Mutations in a minibinder against an SCP2 domain-containing protein

The target was an SCP2 domain-containing protein from unclassified Chloroflexota.

Target sequence: MPYFRDTAHFYETVGALMDRAKNDPHVGPKIAKSGLIIQFQYHKPEAVTTINAKDKPSQPGTFLDIIHGPTALKPDIEMSMEADTANLFWNKKINLAAAIAKGQIKIKGSLPKVLALLPAIEPLYTQYRALLKEKGYEDLIVK

Starting binder sequence: NEEEEEESEETKQYRALARELLKQFAKQNGLTEAEVKRFEKAIDGANIEELKAVKAAFEYEMQ

Here is the predicted structure of the unmutated complex.
Amino acid sequence: MPYFRDTAHFYETVGALMDRAKNDPHVGPKIAKSGLIIQFQYHKPEAVTTINAKDKPSQPGTFLDIIHGPTALKPDIEMSMEADTANLFWNKKINLAAAIAKGQIKIKGSLPKVLALLPAIEPLYTQYRALLKEKGYEDLIVK
Amino acid sequence: NEEEEEESEETKQYRALARELLKQFAKQNGLTEAEVKRFEKAIDGANIEELKAVKAAFEYEMQ
């Protein structure tokens, strides 16, 4: 059974986690240092989130821009996966490198640059669990 | 000749470590040779900074 009811549900959870990273003082600077435009393309349901760490942030007090939905930005890295895979990842149920190797996460672009971000996002695992509890989406927590 | 074509000793060491970690990671996760091929190619063509990133990522995910 899929985790997410629809695209809005996905944006309210996984998308909202990305929105928090935009301002996070530990995660934001590290992603910003990459200098990359990274686009996450999700399926079942369809969703797209684009991180712009290449251009100057459009809002004061943020480290990067997050864009949900269609954009004219040209990504340096594209990451494609089913939405359920993203939920499993943020619940720490799958390894990024293993998921890429098995084709669960498809990467167009530099694999070392994607892997380099993995330690930087560590604080987001706990934030995802907290976000799900705050919003009443405990059914997305995977033990 | 002072060309930077030859790989530094540090880079050789990091490449060897990354290859070893990939083998251990593949065994731990039940990955086939076909499934690890992209990582092998990435390691073979990587510069020192990329090798450090790959090594750190495997260490992170194996712990």
């Amino acid at each position: 059974m899929p985790y997410f009811r629809d695209t809005a549900h996905f944006y309210e959870t996984v998308g909202a986690l990305m929105d928090r990273a935009k301002n996070d003082p530990h995660v934001g600077p590290k992603i910003a240092k990459s200098g990359l435009i990274i686009q996450f393309q999700y399926h079942k349901p369809e969703a797209v989130t684009t991180i712009n760490a290449k251009d100057k942030p459009s809002q004061p007090g943020t480290f990067l821009d997050i864009i949900h939905g269609p954009t004219a930005l040209k990504p340096d890295i594209e990451m494609s996966m089913e939405a359920d895979t993203a939920n499993l990842f943020w619940n720490k149920k799958i390894n990024l490198a293993a998921a890429i190797a098995k084709g669960q996460i498809k990467i167009k672009g530099s694999l070392p640059k994607v892997l380099a971000l993995l330690p930087a996002i560590e604080p987001l695992y706990t934030q995802y669990r907290a976000l799900l509890k705050e919003k009443g989406y405990e059914d997305l927590i995977v033990k | 000749n002072e060309e930077e074509e030859e790989e530094s000793e540090e880079t050789k060491q990091y490449r060897a470590l990354a290859r070893e970690l990939l083998k251990q990671f593949a065994k731990q996760n039940g990955l086939t040779e076909a499934e690890v091929k992209r990582f092998e190619k990435a390691i073979d063509g990587a510069n020192i900074e990329e090798l450090k990133a790959v090594k750190a990522a495997f260490e992170y995910e194996m712990q």

All structures and changes in binding described here were predicted by computation, and none was checked by experiment.

Trial 1 changed the binder's glutamate 50 to arginine and was predicted to weaken binding greatly. Either side chain, projecting from helix 4, rested against the target's Pro112, but elsewhere a hydrogen bond from binder Asn29 to target Asn95 disappeared. The mutation reversed a charge near the target's Lys113, so repulsion may have contributed, although the contacts did not establish this. The starting design remained the template, meaning the best design so far and the one on which the next mutation was made.

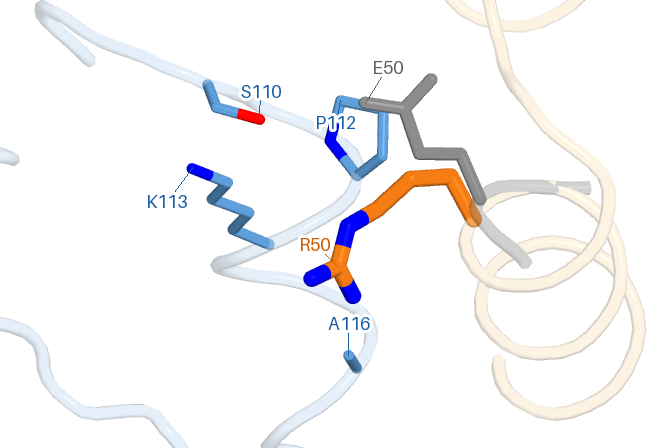
Glutamate 50 (old side chain, gray) to arginine (new side chain, orange), with target Ser110, Pro112, Lys113 and Ala116 in blue. Dashes in these pictures mark polar contacts in a single prediction; the text goes by what most predictions agree on, which may be fewer bonds.

In trial 2, glutamate 61 to histidine, the predicted effect was strongly negative. In the template, this helix 4 glutamate lay against the target's Asn95, Leu96 and Leu118 and hydrogen-bonded to the backbone of Leu96 and Ala97. The latter residues begin a target helix, where exposed backbone NH groups and a partial positive charge suit a carboxylate. Histidine probably could not reproduce that arrangement, though it could not be placed reliably in the model. Glutamate was retained.

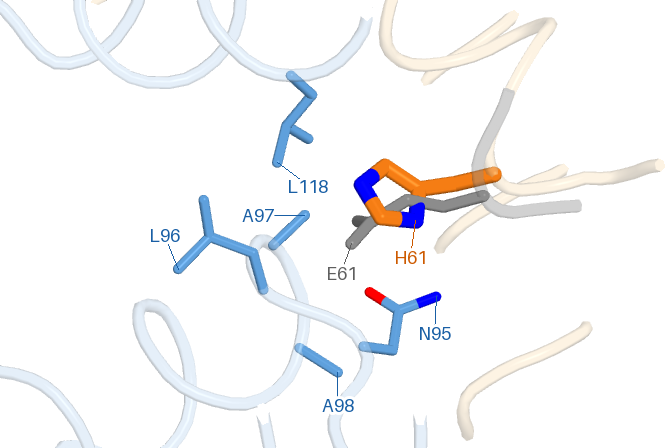
Glutamate 61 to histidine, with target Asn95, Leu96, Ala97, Ala98 and Leu118.

Trial 3, alanine 42 to valine in helix 3, made the design more likely to bind, by the model. Alanine had touched only the target's Pro112, whereas valine reached Leu111 as well. Its additional methyl groups presumably covered more of this nonpolar patch, enough to outweigh the loss of a contact between binder Phe39 and target Leu115. The Val42 design became the template.

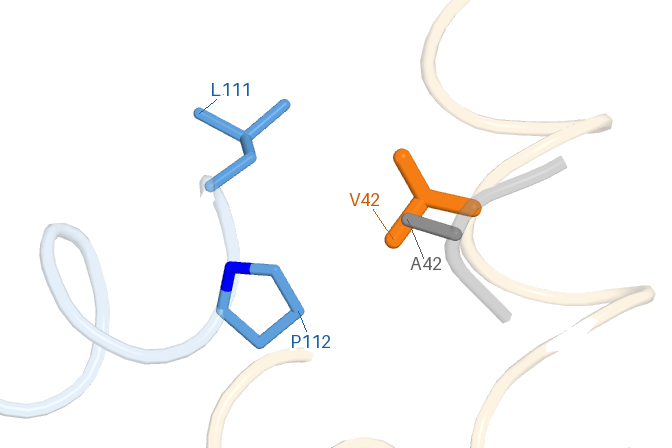
Alanine 42 to valine, beside target Leu111 and Pro112.

Trial 4 mutated tyrosine 60 to arginine in helix 4, with a large negative predicted effect. Tyrosine had lain against the target's Leu118 and Glu122 and formed a hydrogen bond with Glu122. Arginine made a salt bridge to that glutamate and touched Pro119 instead of Leu118. Elsewhere, binder Glu61 gained contact with target Ala97, but binder Asn29 lost its hydrogen bond to target Asn95 and binder Phe39 parted from target Ile100. A charge pair, which must compete with water, seemed a poor exchange for a ring that offered both nonpolar surface and a hydroxyl group. The mutation was dropped.

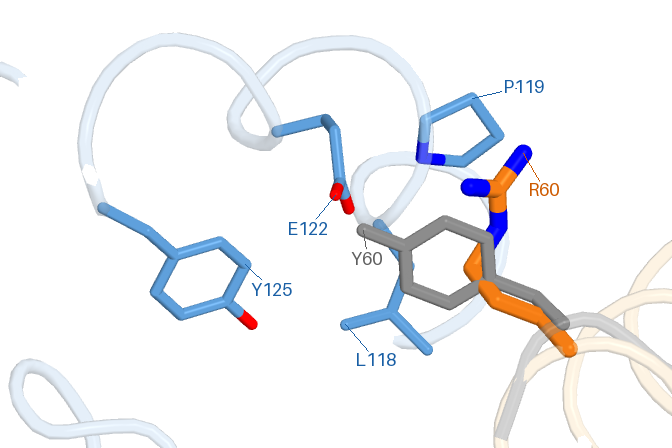
Tyrosine 60 to arginine, with target Leu118, Pro119, Glu122 and Tyr125.

Changing glutamate 61 to arginine in trial 5 was predicted to weaken binding severely. The hydrogen bonds to the backbone of target Leu96 and Ala97 were gone, and arginine merely grazed the target's Lys92. The binder settled differently: its Phe25 met target Asn95, and its Asn29 and Ala57 formed backbone hydrogen bonds with target Lys102 and Asn95, respectively. Meanwhile Asn29 lost its bond to Asn95, and binder Phe39 and Val54 left target Ile100 and Pro112. A long, positive side chain was probably ill suited to a helix end that calls for hydrogen-bond acceptors. The template was unchanged.

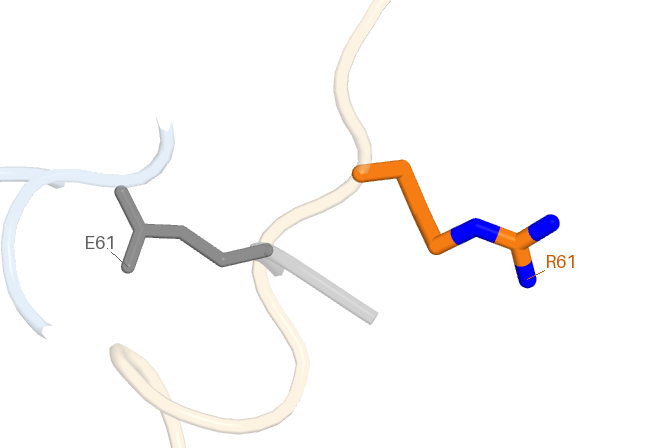
Glutamate 61 to arginine, with the old binder laid onto the new pose and no target residue near enough to be drawn.

Trial 6 changed glutamate 61 to aspartate, and by the model the design was far less likely to bind. No dependable placement emerged for the new residue. Aspartate keeps the negative charge but is shorter by one methylene group, so it may have been unable to reach the backbone of target Leu96 and Ala97 while also resting on Leu118. Charge alone appeared insufficient, and glutamate stayed.

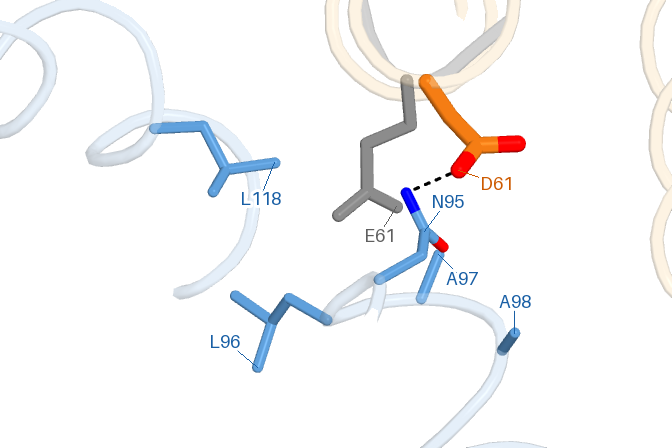
Glutamate 61 to aspartate, near target Asn95, Leu96, Ala97, Ala98 and Leu118.

For tyrosine 60 to alanine, in trial 7, the predicted effect was strongly negative. The variant's geometry was too uncertain for contacts to be assigned. A methyl group could hardly have replaced the ring against target Leu118, however, and it could not donate a hydrogen bond to target Glu122. This suggested that the tyrosine did substantial work at the interface, and the template kept it.

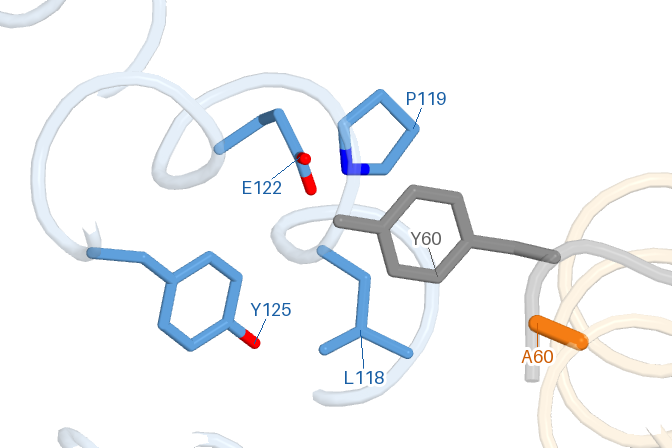
Tyrosine 60 to alanine, with target Leu118, Pro119, Glu122 and Tyr125.

Trial 8, phenylalanine 25 to asparagine in helix 2, was predicted to weaken binding greatly. The phenyl ring had covered the target's Ala97 and Ala98, whose small side chains allow a broad nonpolar group to approach closely. Asparagine is smaller and costly to strip of water, which probably made it a poor cover for this surface, though its own position was unresolved. Phenylalanine was kept.

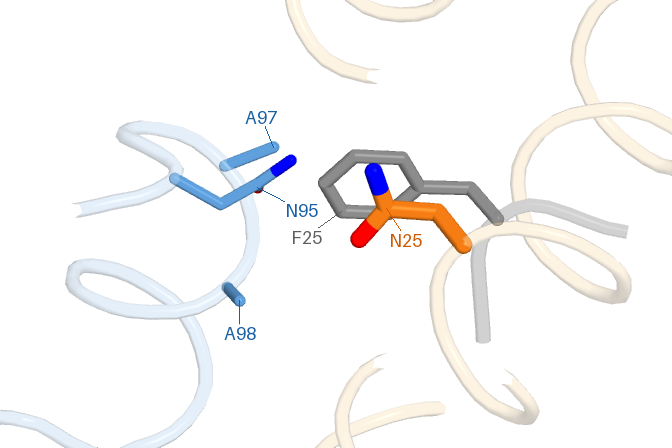
Phenylalanine 25 to asparagine, beside target Asn95, Ala97 and Ala98.

In trial 9, alanine 57 to valine left the design much less likely to bind, by the model. This helix 4 alanine sat against the target's Leu115, and the model gave no trustworthy arrangement for valine. Crowding was a plausible cause, as was valine's lower preference for helices. The same substitution had been favorable at position 42, which suggested that added bulk helps only where there is room for it. The template retained Ala57.

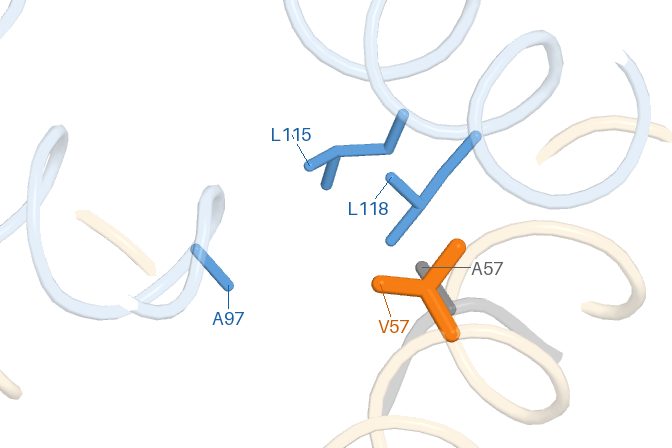
Alanine 57 to valine, with target Ala97, Leu115 and Leu118.

Trial 10 changed lysine 55 to serine in helix 4 and was predicted to strengthen binding. Neither residue made a persistent contact with the target, so the contacts did not explain the gain. An indirect effect on the binder's charge or internal packing was possible but unproven. Ser55 joined Val42 in the template.

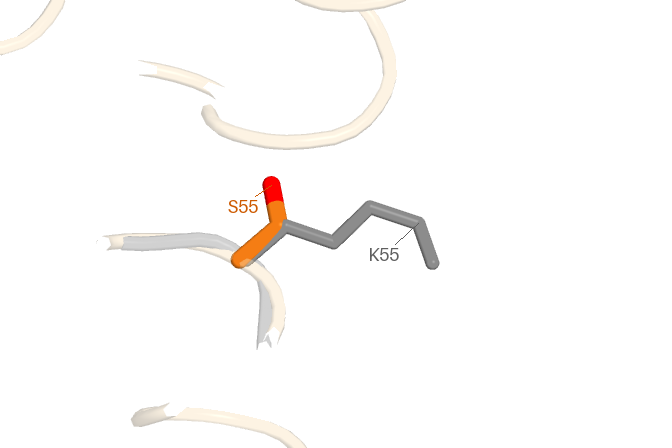
Lysine 55 to serine, with no target residue near enough to be drawn.

The mutation in trial 11 was glutamate 61 to leucine, and its predicted effect was negative. Leucine stayed against the target's Asn95 and Leu118 and touched Ala97 in place of Leu96, but it could not make the hydrogen bonds to the backbone. Binder Phe25 and Arg38 gained contacts with target Asn95 and Ile107, while binder Ala53, Phe58 and Tyr60 lost their packing against target Ala116, Ala97 and Glu122, respectively. The penalty was smaller than with histidine, arginine or aspartate, perhaps because leucine preserved some of glutamate's packing. Only glutamate had been seen to combine that packing with the backbone bonds, and it remained in the template.

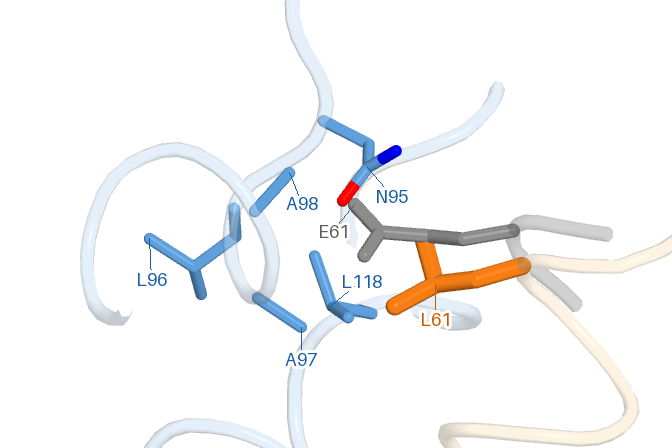
Glutamate 61 to leucine, with target Asn95, Leu96, Ala97, Ala98 and Leu118.

Trial 12 applied tyrosine 60 to arginine to the template that now carried Ser55, and it was predicted to weaken binding, though less severely than in trial 4. Here tyrosine touched the target's Leu118, Pro119 and Glu122 and hydrogen-bonded to Glu122, whereas arginine had only the Pro119 contact and a salt bridge to Glu122. The neighboring binder Glu61 gained contact with target Ala97 and a hydrogen bond to the backbone of Ala98, but lost Leu118. Binder Asn29 also let go of target Asn95 and Ala98. On both templates, the salt bridge apparently failed to make up for the packing and hydrogen bonds surrendered. Tyrosine was retained.

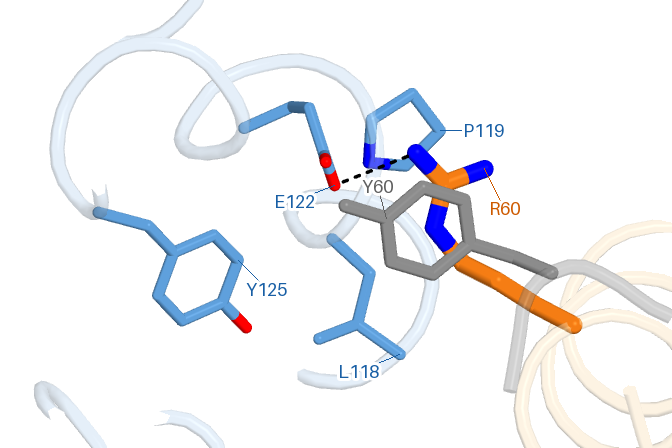
Tyrosine 60 to arginine, beside target Leu118, Pro119, Glu122 and Tyr125.

Trial 13, arginine 38 to methionine in helix 3, left predicted binding essentially unchanged. Arginine had donated a hydrogen bond to the backbone of target Ile107, and methionine instead leaned on target Ile100 and Leu111. A polar interaction seemed to have been traded for nonpolar contact of similar worth. With no clear gain, Arg38 stayed in the template.

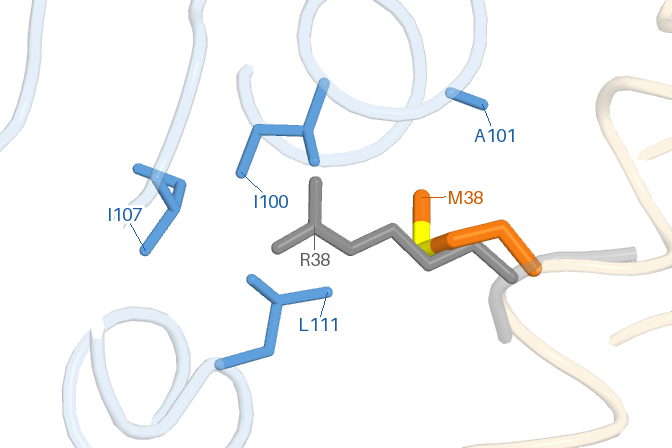
Arginine 38 to methionine, with target Ile100, Ala101, Ile107 and Leu111.

In trial 14, phenylalanine 39 to leucine in helix 3, the predicted effect was positive. Phenylalanine had touched the target's Ala97, Ile100, Ala101, Leu111 and Leu115, and of these leucine kept only Ala101. Elsewhere, binder Phe25 gained contact with target Asn95, and binder Arg38 formed a hydrogen bond to the backbone of target Ala101. The contacts at position 39 alone did not account for the improvement, but the smaller side chain may have let other binder residues settle more favorably against the target. Leu39 was carried forward with Val42 and Ser55.

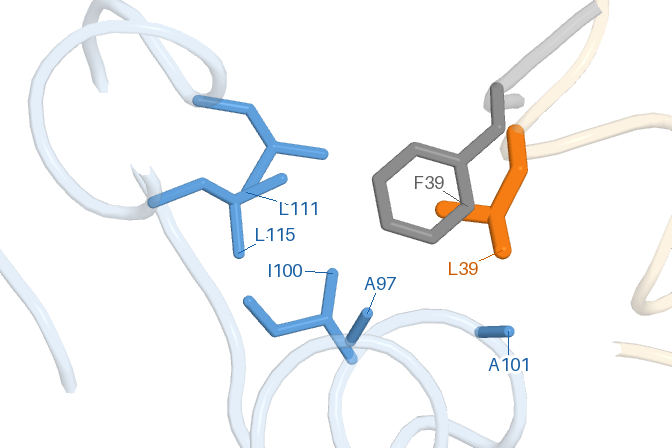
Phenylalanine 39 to leucine, with target Ala97, Ile100, Ala101, Leu111 and Leu115.

Trial 15 changed leucine 31 to glutamate and made binding far less likely, by the model. From the loop between helices 2 and 3, leucine had rested on the target's Ala98 and Lys102. Glutamate could not be positioned with any certainty. Although a nearby lysine might seem to invite a negative charge, much of its side chain is hydrocarbon, and leucine may have been using that nonpolar surface together with the alanine. The mutation was not kept.

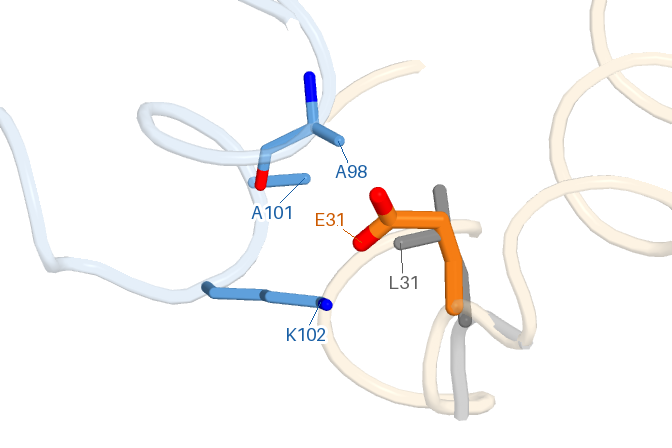
Leucine 31 to glutamate, with the variant laid onto the earlier design's pose beside target Ala98, Ala101 and Lys102.

For glutamate 2 to valine, in trial 16, the predicted effect was about neutral. This position in helix 1 had no lasting contact with the target before or after the mutation, consistent with its tolerance of a very different side chain. The template stayed as it was.

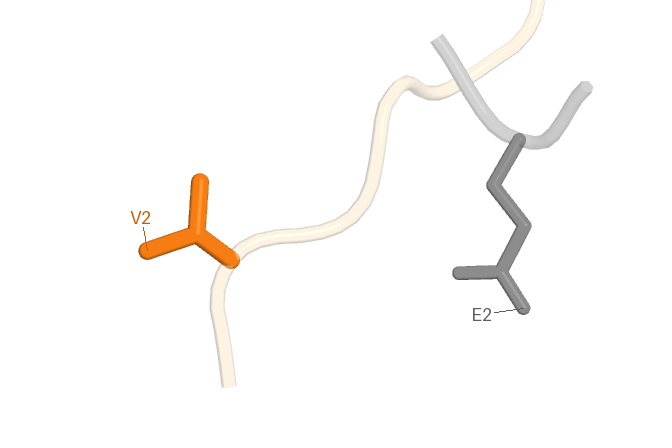
Glutamate 2 to valine, with the old binder laid onto the new pose and no target residue near enough to be drawn.

Trial 17 changed glutamate 50 to asparagine, and the design was about as likely to bind as before, by the model. Asparagine preserved the contact with target Pro112. A negative charge therefore seemed unnecessary here, and the penalty for arginine in trial 1 more likely reflected its positive charge or its bulk. Glu50 was retained.

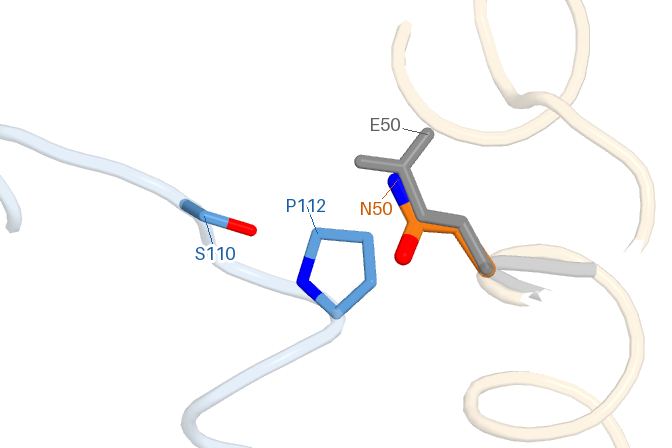
Glutamate 50 to asparagine, beside target Ser110 and Pro112.

The best design overall was the template established in trial 14, which carried alanine 42 to valine, lysine 55 to serine and phenylalanine 39 to leucine. By the model it was far more likely to bind than the starting design, and its interface was predicted with confidence.

Final binder sequence: NEEEEEESEETKQYRALARELLKQFAKQNGLTEAEVKRLEKVIDGANIEELKAVSAAFEYEMQ

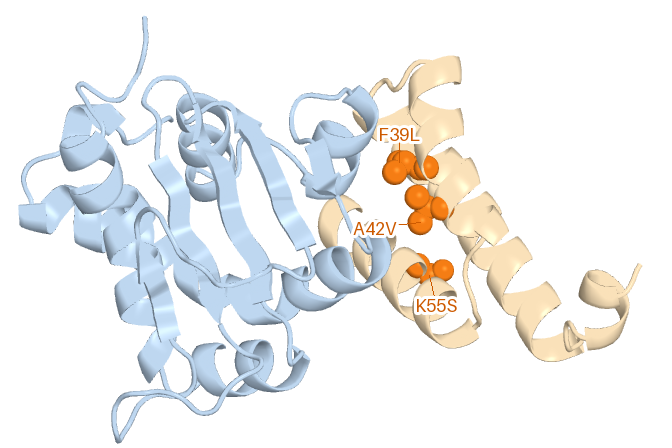
The whole final complex, with the target in pale blue, the binder in pale orange and the side chains that differ from the start as orange spheres.

Against this target, the predictions favored a largely nonpolar binding face with precisely placed polar groups. Binder position 61 called for glutamate, which reached the backbone of target Leu96 and Ala97 and outperformed histidine, arginine, aspartate and leucine. Position 60 favored tyrosine, lying across target Leu118 and Pro119 while hydrogen-bonding to Glu122. Phenylalanine at 25 and leucine at 31 supplied nonpolar cover around target Ala97, Ala98 and Lys102. Binder Asn29 added a hydrogen bond to target Asn95, although it was never mutated itself.

Among the other nonpolar positions, the predictions favored a particular size at each: valine over alanine at 42, against target Leu111 and Pro112, leucine over phenylalanine at 39, against target Ala101, and alanine over valine at 57, against target Leu115. Serine was preferred to lysine at 55 for reasons the contacts did not reveal, while methionine at 38, asparagine at 50 and valine at 2 were tolerated. The changes to avoid, by the model, were arginine at 50, 60 or 61, a shortened side chain at 60 or 61, polar replacements at 25 or 31, and added bulk at 57.